The target is a DUF2226 domain-containing protein from the archaeal order Methanobacteriales, and the sequence used here may be just one domain of it. Its site combines a loop bearing exposed hydrophobic side chains with a neighboring helical stretch.

Target sequence: MKKYGLKDIQEEEVDKVLDTYKGGTVSSGDLEKIELTLMNRIKQSVMAVPKIKGTEVMVFLENTRELGGKIKIISEYEGKGLFSRIMGESKVIENLKFQVLDIVEMEIRKSFREYPQIVENFDINIEIVH

The binder is a 118-residue nanobody, numbered sequentially along its chain rather than by an antibody scheme.

Starting design: QVKLEESGGGLVQAGGSLRLSCAASGRTSGLYVMGWFRQTPGKERELVAAIDLFDGATHYADSVKGRFTISRDNAKSTVYLQMNSLKPEDTAVYYCAADDYVSGQSYWGPGTQVTVSS

In silico complex, binder last:
């Protein structure tokens, strides 16, 4: 049986705000909803990356002239490679940072369909921990 | 999918030399480290040598330093293990191994026997 829960209804309402955003500010009520929505979407997408076994996502929106802010990602790397203890680990970590960054930017651009350049309004910081 | 094939094993007298090769085929573009492990019956596989396929950095087990040299030919997706001054304690099955950062998978070859007679 398919049911719309409260989360599904809130996400549909937030999608309407995000789909029509073309710059400027948003209401303070919408700000909190957007923050939670971005956090959830980014976390789900980052957790799909091989070798990441845990992720914390923090989104701090600012709403002065245009919507923007800071995004902090802390992802836990699972070092299963045969050689990871002795070499190659820094290469893997570097590539994971780039993969996570690409995902975060993609999620932002996809979420703001009419204003994907908003990605430039975010300061994105990614930390891979072991 | 990556397939590793070793070659160059065999029987050699102590003090002699052998050169092992490991050719990688398939989707090799994500491989970033390749190397060699060895195993004697009843023991765990132990690392022998490894090479970073991006920058060429190498690592050797203490027991083989100065005697073994790992090298690579990225154009052929192949790594080599030059084994000099061989000792009876080097007798083992030698396995090629590789790590892939795109798939997150690790790969093993079927192994090649090296026997060093005294």
């Amino acid at each position: 049986m398919k049911k719309y829960g409260l989360k599904d209804i809130q996400e549909e309402e937030v999608d309407k705000v995000l789909d029509t955003y073309k710059g400027g500010t948003v209401s303070s009520g919408d700000l909190e909803k957007i923050e939670l929505t971005l956090m959830n979407r980014i976390k789900q997408s980052v957790m799909a990356v091989p070798k990441i076994k845990g992720t914390e996502v923090m989104v701090f929106l600012e709403n002065t002239r245009e919507l923007g802010g800071k995004i902090k990602i802390i992802s836990e790397y699972e070092g299963k490679g045969l050689f990871s203890r002795i070499m190659g680990e820094s290469k893997v970590i570097e590539n994971l940072k780039f993969q996570v960054l690409d995902i975060v930017e993609m999620e932002i651009r996809k979420s703001f369909r009419e204003y994907p350049q908003i990605v430039e309004n975010f300061d994105i910081n990614i930390e891979i921990v072991h | 999918q990556v397939k590793l094939e070793e070659s160059g094993g065999g029987l050699v007298q102590a003090g002699g030399s052998l050169r092992l090769s490991c050719a990688a085929s398939g989707r090799t573009s994500g491989l970033y480290v390749m190397g060699w492990f060895r195993q004697t019956p009843g023991k765990e596989r132990e690392l022998v040598a490894a090479i970073d396929l991006f920058d060429g950095a190498t690592h050797y087990a203490d027991s083989v330093k100065g005697r073994f040299t790992i090298s690579r030919d990225n154009a052929k997706s192949t790594v080599y293990l030059q084994m000099n001054s061989l000792k009876p304690e080097d007798t083992a099955v030698y396995y090629c191994a590789a790590d892939d950062y795109v798939s997150g998978q690790s790969y093993w070859g079927p192994g090649t026997q090296v026997t060093v007679s005294s």

All structures here, and all gains, losses and ties, are computational estimates rather than measurements.

At the start, the target's loop residues Leu82 and Phe83 rest among the binder's Val33, Phe37, Leu47, Ala50, Ala97, Asp99, Ser106 and Trp108. The binder also reaches the target's helical Ile86, Met87, Lys91, Val92 and Asn95. Each variant is made from the best design so far, the incumbent, and compared with it. Mutations are always in the binder.

The first variant is p.Ala50Met/p.Asp99Val/p.Ser103Val/p.Gly104Asp. Ala50, in CDR2, lies against target Phe83 and Met87. In CDR3, Asp99 contacts target Gly81, Leu82 and Phe83 and hydrogen-bonds to the backbone of the last two, while Ser103 and Gly104 graze target Pro50 and Lys51, respectively. Against the incumbent, the predicted advantage goes to the incumbent. The variant has no reliable docked position, so its contacts are unknown. Valine's side chain cannot replace aspartate's hydrogen bonds, and methionine may crowd target Phe83, but four simultaneous changes leave the cause open.

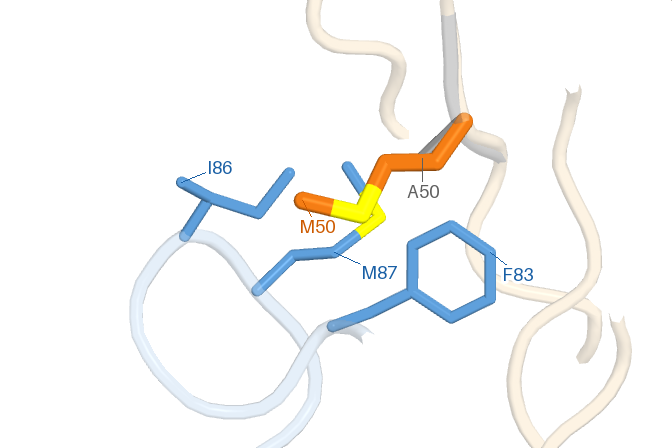
Close-up of p.Ala50Met near target Phe83, Ile86 and Met87, laid onto the incumbent's pose, with the old side chain gray, the new one orange and target residues blue. The close-ups each come from a single predicted structure, whose polar contacts are dashed; the text goes by what most predictions agree on, which may be fewer bonds.

Next comes p.Tyr32Phe/p.Asp99Val/p.Gly104Pro/p.Tyr107Leu. Tyr32, in CDR1, contacts target Gly88 and Val92, and Asp99 holds the target loop's backbone. Gly104 and Tyr107, in CDR3, only brush target Lys51 and Leu82, respectively. Toward the target, this set is predicted to be unfavorable. Again no dependable pose emerges. The shared loss of Asp99 makes it a suspect, although proline could also restrict the shape of CDR3.

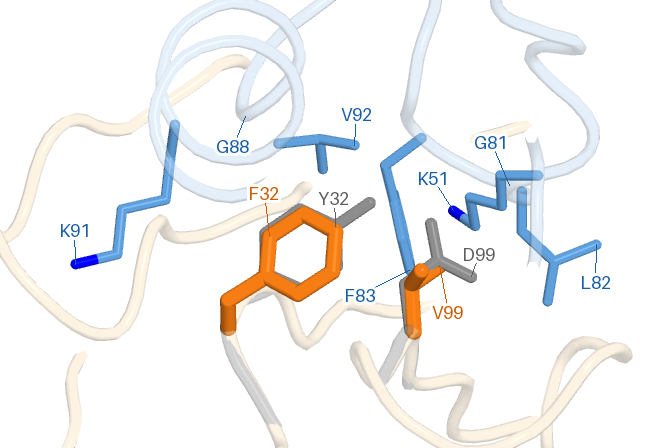
The mutations p.Asp99Val and p.Tyr32Phe, laid onto the incumbent's pose, with target residues including Leu82, Phe83, Gly88 and Val92.

In p.Asp52Tyr/p.Ser103Phe, two peripheral residues become aromatic. Asp52, in CDR2, sits at the edge of target Met87 and Gly88, and Ser103 skims target Pro50. The modelled effect on binding is negative. The nanobody cannot be placed with confidence; perhaps one of the rings needs more room than its position offers.

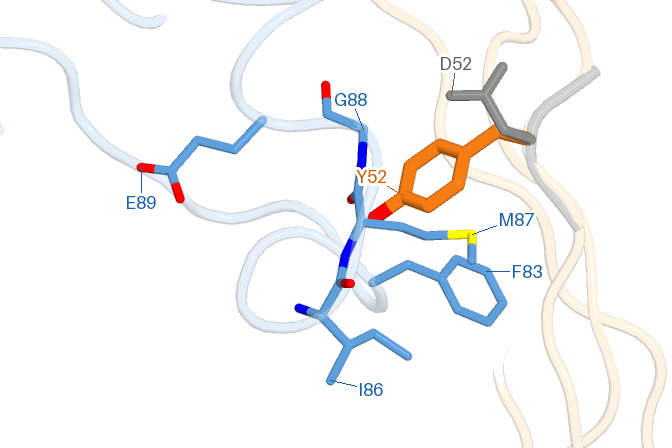
The mutation p.Asp52Tyr, laid onto the incumbent's pose, near target Ile86, Met87 and Gly88.

The variant p.Met34Val/p.Gly35Ile alters adjacent CDR1 residues, each in faint contact with target Phe83. What it produces is weaker predicted binding. No trustworthy complex is obtained. Isoleucine might fill space that target Phe83 needs, or replacing Met34, which typically points into a nanobody's core, might disturb the fold.

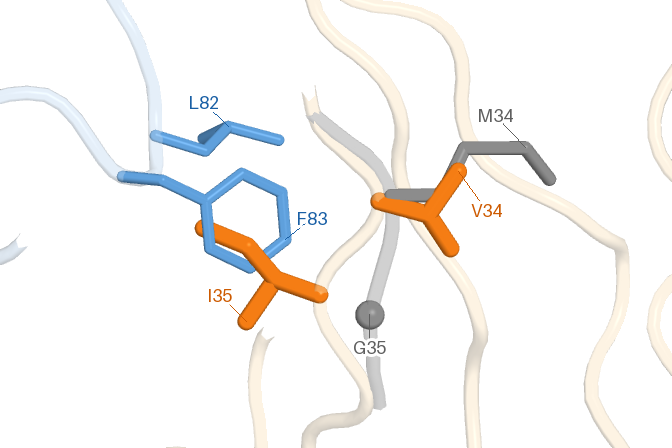
The mutations p.Gly35Ile and p.Met34Val, laid onto the incumbent's pose, beside target Leu82 and Phe83.

The single mutation p.Gly104Val adds a side chain where CDR3 only grazes target Lys51. The computed verdict is a gain, and this variant becomes the incumbent. Val104 nestles against target Lys51, Tyr77 and Val92. Elsewhere, binder Tyr32 trades target Gly88 for Lys91, and binder Ala50 loses contact with target Met87. A compact hydrophobic group probably fills space that glycine leaves empty; lysine can contribute to such packing because much of its side chain is hydrocarbon.

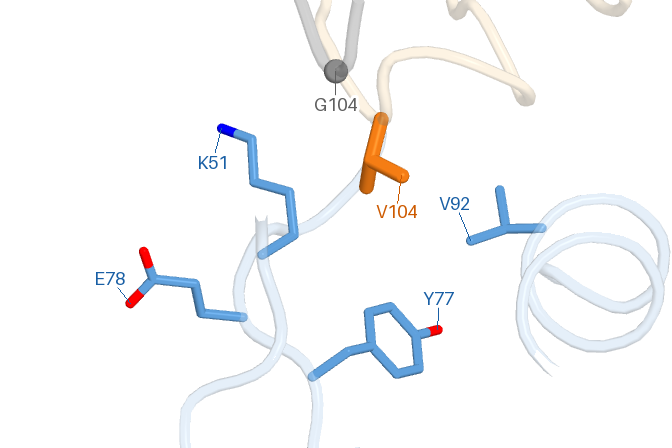
The mutation p.Gly104Val with target Lys51, Tyr77, Glu78 and Val92.

With Val104 in place, p.Ala57Arg/p.Val102Lys introduces two positive charges. Ala57, in CDR2, is marginally in touch with target Met87, as is Val102, in CDR3, with target Asn95 and Gln99. The predicted comparison with the incumbent is a tie, so neither mutation is kept. Arg57 lies against target Met87 and hydrogen-bonds to its backbone, Lys102 stays peripheral, and binder Tyr101 gains a backbone hydrogen bond with target Asn95. Exposed hydrogen bonds may add little because they replace bonds to water, or the two mutations may offset each other.

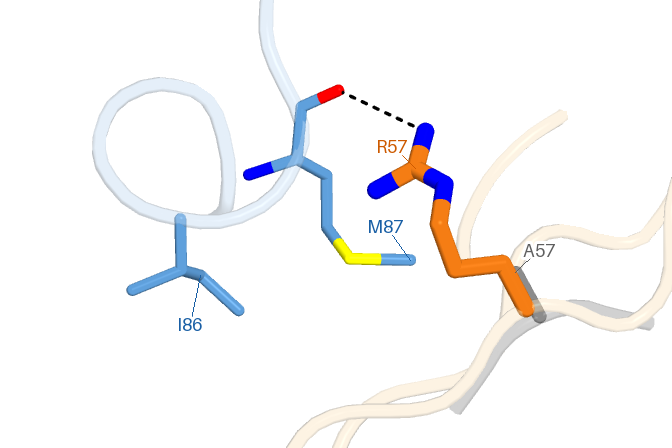
The mutation p.Ala57Arg beside target Ile86 and Met87.

The mutation p.Phe54Leu replaces a CDR2 ring that leans on target Lys91. It has no appreciable predicted effect on engagement of the target, and the incumbent stays. Leucine keeps the contact, suggesting that a nonpolar surface is enough here and aromaticity is optional.

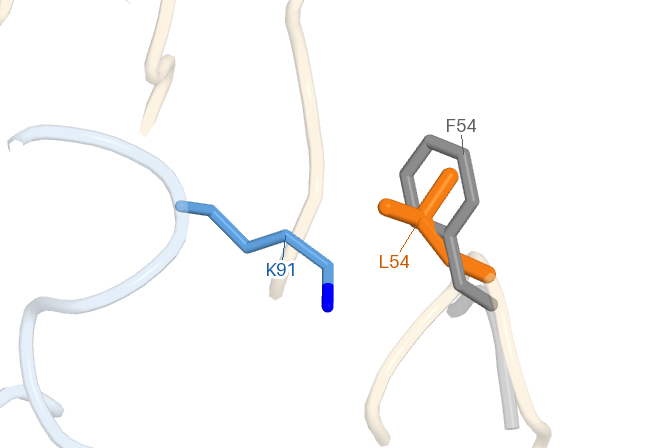
The mutation p.Phe54Leu next to target Lys91.

The pair p.Asp99Glu/p.Ser106Thr adds one carbon to each of two CDR3 residues. Asp99 bonds to the backbone of target Leu82 and Phe83, and Ser106 sits against target Leu82. The computed effect on binding is strongly negative. A credible pose is lost even though both residues keep their chemical character. Geometry probably matters: glutamate may overshoot the backbone groups, or threonine's methyl may crowd target Leu82.

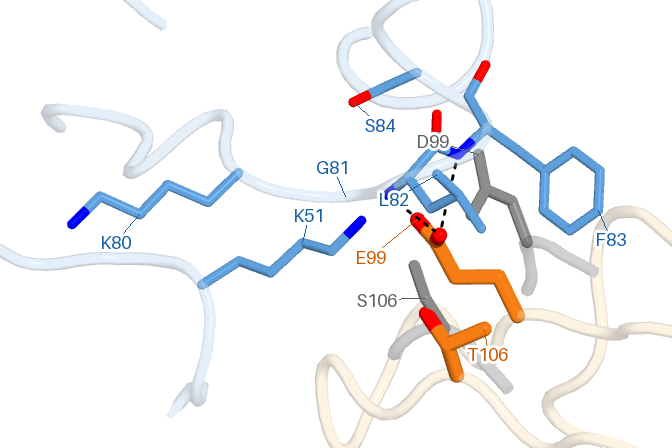
The mutations p.Asp99Glu and p.Ser106Thr with target residues including Gly81, Leu82 and Phe83.

In p.Tyr32Trp, a larger ring replaces the CDR1 tyrosine, which now contacts target Lys91 and Val92. The result is essentially unaltered predicted binding, and the mutation is not adopted. Trp32 keeps target Lys91 and exchanges Val92 for Met87, while the backbone hydrogen bond between binder Tyr101 and target Asn95 appears again. This looks like an even trade of hydrophobic contacts.

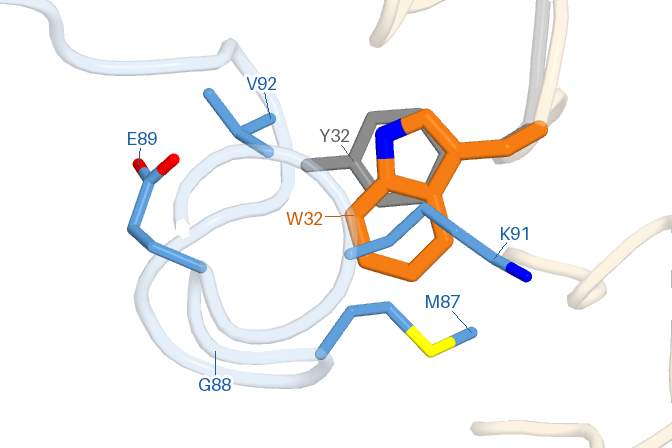
The mutation p.Tyr32Trp with target Met87, Gly88, Glu89, Lys91 and Val92.

The variant p.Tyr32Leu/p.Gly35Arg/p.Asp99Ser/p.Tyr101Phe spans CDR1 and CDR3. Tyr32 and Tyr101 both contact target Lys91 and Val92, with Tyr101 also reaching target Asn95. Gly35 borders target Phe83, and Asp99 grips the target loop. The computed verdict is a large loss. With no convincing complex to inspect, likely causes include a long, charged arginine beside target Phe83 and the removal of Asp99's carboxylate. The result says little about either tyrosine individually.

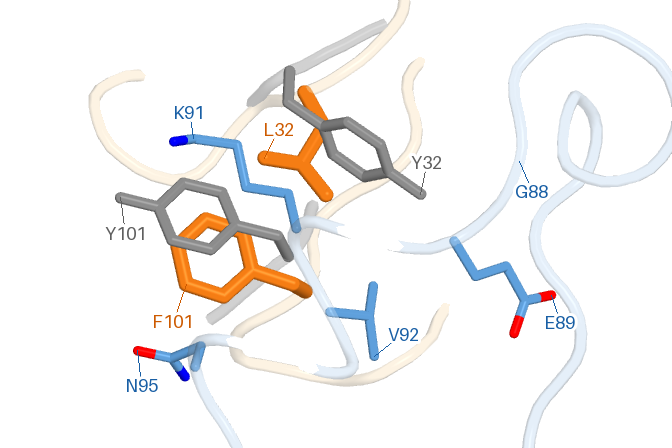
The mutations p.Tyr101Phe and p.Tyr32Leu, laid onto the incumbent's pose, near target Lys91, Val92 and Asn95.

Two hydrophobic residues grow in p.Ala50Leu/p.Val104Trp. Ala50 contacts target Phe83, and Val104 sits among target Lys51, Tyr77 and Val92. In the predicted comparison, the incumbent has a wide advantage. The variant's placement is uncertain, and either side chain may overfill its space. Both enlargements of Ala50 accompany losses, though neither is tested alone.

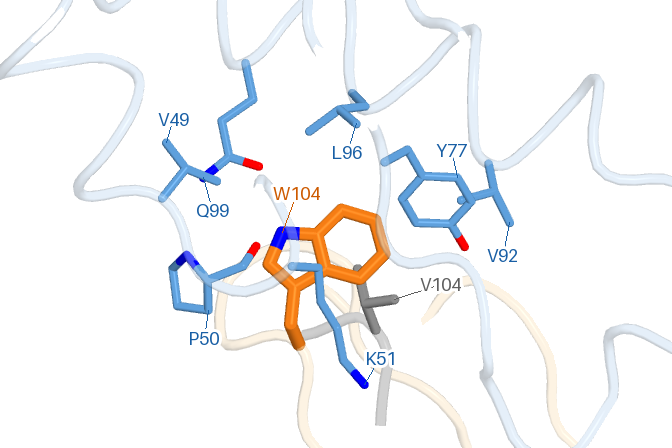
The mutation p.Val104Trp with target residues including Lys51, Tyr77 and Val92.

In p.Ile51Pro/p.Ser103Asp, both original residues make only glancing contact: Ile51, in CDR2, with target Met87, and Ser103 now with target Lys51. The pair is predicted to be highly unfavorable for engaging the target. No firm pose results, and such light contacts do not explain the loss. Proline lacks a backbone NH and may disrupt the strand leading into CDR2, although the aspartate could also contribute.

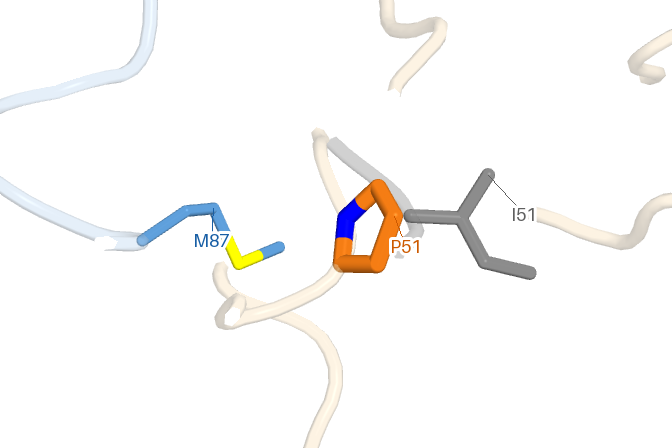
The mutation p.Ile51Pro, laid onto the incumbent's pose, near target Met87.

The mutation p.Ser106Ile changes only the small CDR3 residue against target Leu82. Its modelled effect on binding is sharply negative. The complex no longer has a well-defined arrangement. Isoleucine might seem a natural partner for leucine, but its branched bulk probably does not fit, or serine's hydroxyl helps shape CDR3. Crowding would also be consistent with the earlier loss involving threonine here.

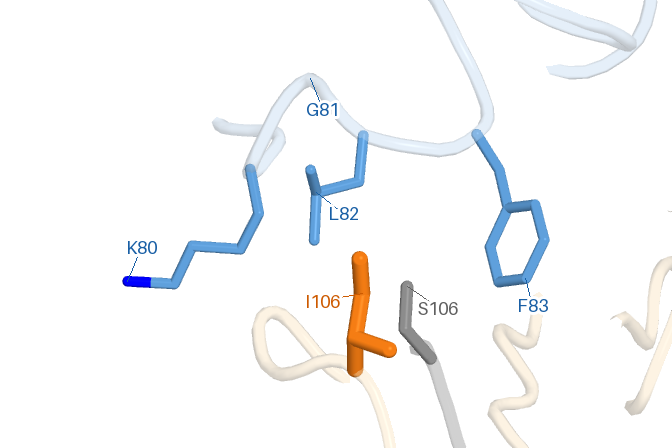
The mutation p.Ser106Ile beside target Lys80, Gly81, Leu82 and Phe83.

The variant p.Ala57Arg/p.Gln105Asp changes Ala57, at the fringe of target Met87, and Gln105, a CDR3 residue just within reach of target Lys51. It yields tighter predicted binding and becomes the incumbent, carrying both mutations forward. Arg57 again contacts target Met87 and bonds to its backbone, while Asp105 forms a salt bridge with target Lys51. Since Arg57 made the same contacts in a tie, the new charge pair is the likelier explanation, but Asp105 is never tested alone.

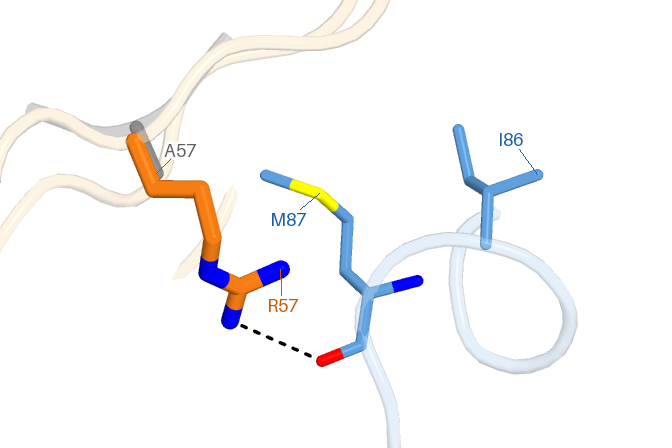
The mutation p.Ala57Arg with target Ile86 and Met87.

From this incumbent comes p.Tyr32Trp/p.Asp52Asn/p.Phe54Leu/p.Ser103Thr. Tyr32 contacts target Lys91 and Val92, and Phe54 contacts target Lys91; Asp52 and Ser103 brush target Met87 and Lys51, respectively. The computed verdict is a gain, and all four mutations are kept. Trp32 meets target Met87 and Lys91, and Leu54 retains target Lys91. Asn52 now settles against target Met87, while binder Arg57 loses its packing there and Thr103 remains peripheral. Removing a charge beside the methionine may help. Trp32 and Leu54 were each neutral in an earlier background, but that does not rule out their contributing in this combination.

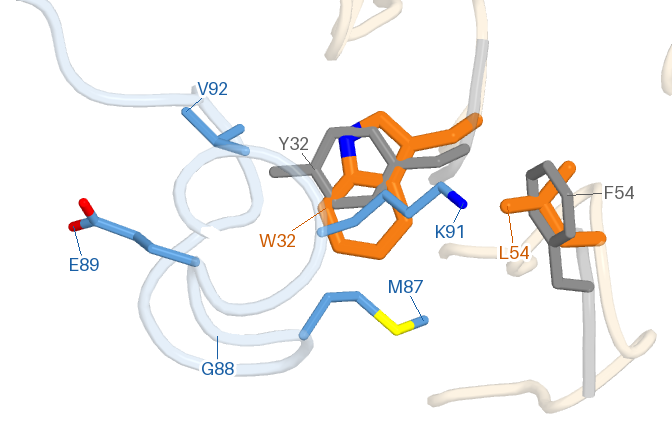
The mutations p.Tyr32Trp and p.Phe54Leu with target Met87, Gly88, Glu89, Lys91 and Val92.

This is the best design overall, carrying p.Tyr32Trp/p.Asp52Asn/p.Phe54Leu/p.Ala57Arg/p.Ser103Thr/p.Gly104Val/p.Gln105Asp. Its predicted binding is far better than that of the starting design, and its modelled interface is of moderate confidence. In it, Val104 contacts target Lys51, Gly79 and Val92, and the backbone of Val102 hydrogen-bonds with target Gln99.

Final design: QVKLEESGGGLVQAGGSLRLSCAASGRTSGLWVMGWFRQTPGKERELVAAINLLDGRTHYADSVKGRFTISRDNAKSTVYLQMNSLKPEDTAVYYCAADDYVTVDSYWGPGTQVTVSS

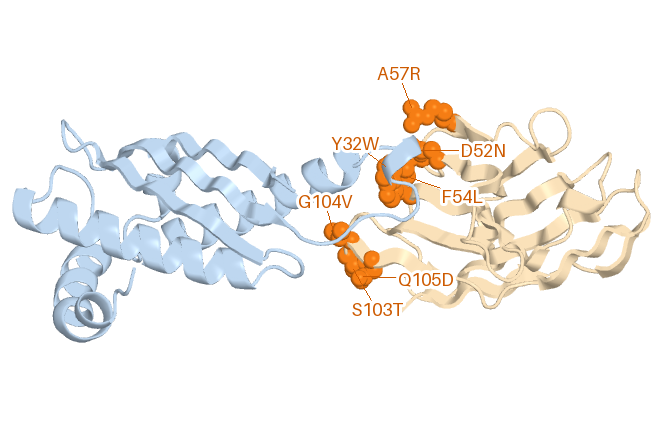
The whole final complex, with the target pale blue, the binder pale orange and side chains that differ from the start shown as orange spheres.

The predictions favor a binder that preserves a close-fitting, largely hydrophobic cradle for target Leu82 and Phe83, built from Val33, Phe37, Leu47, Ala50, Ala97 and Trp108, with Leu47 and His59 covering target Ile86. They favor aspartate at binder position 99 to bond with the target loop's backbone, and small residues at 35, 50 and 106. Along the target's helical stretch, binder position 32 accepts tyrosine or tryptophan, 54 accepts phenylalanine or leucine, and Tyr101 supplies further packing, while the best design sets a neutral Asn52 against target Met87. Near target Lys51, the predictions favor a compact hydrophobe at binder position 104, the only gain traced to a single mutation, and probably an acidic residue at 105.

They argue against added bulk around the target's loop, most directly isoleucine at binder position 106. Replacing Asp99, introducing proline at 51 or 104, and placing large rings at 52, 103 or 104 also accompany predicted losses, though always alongside other mutations.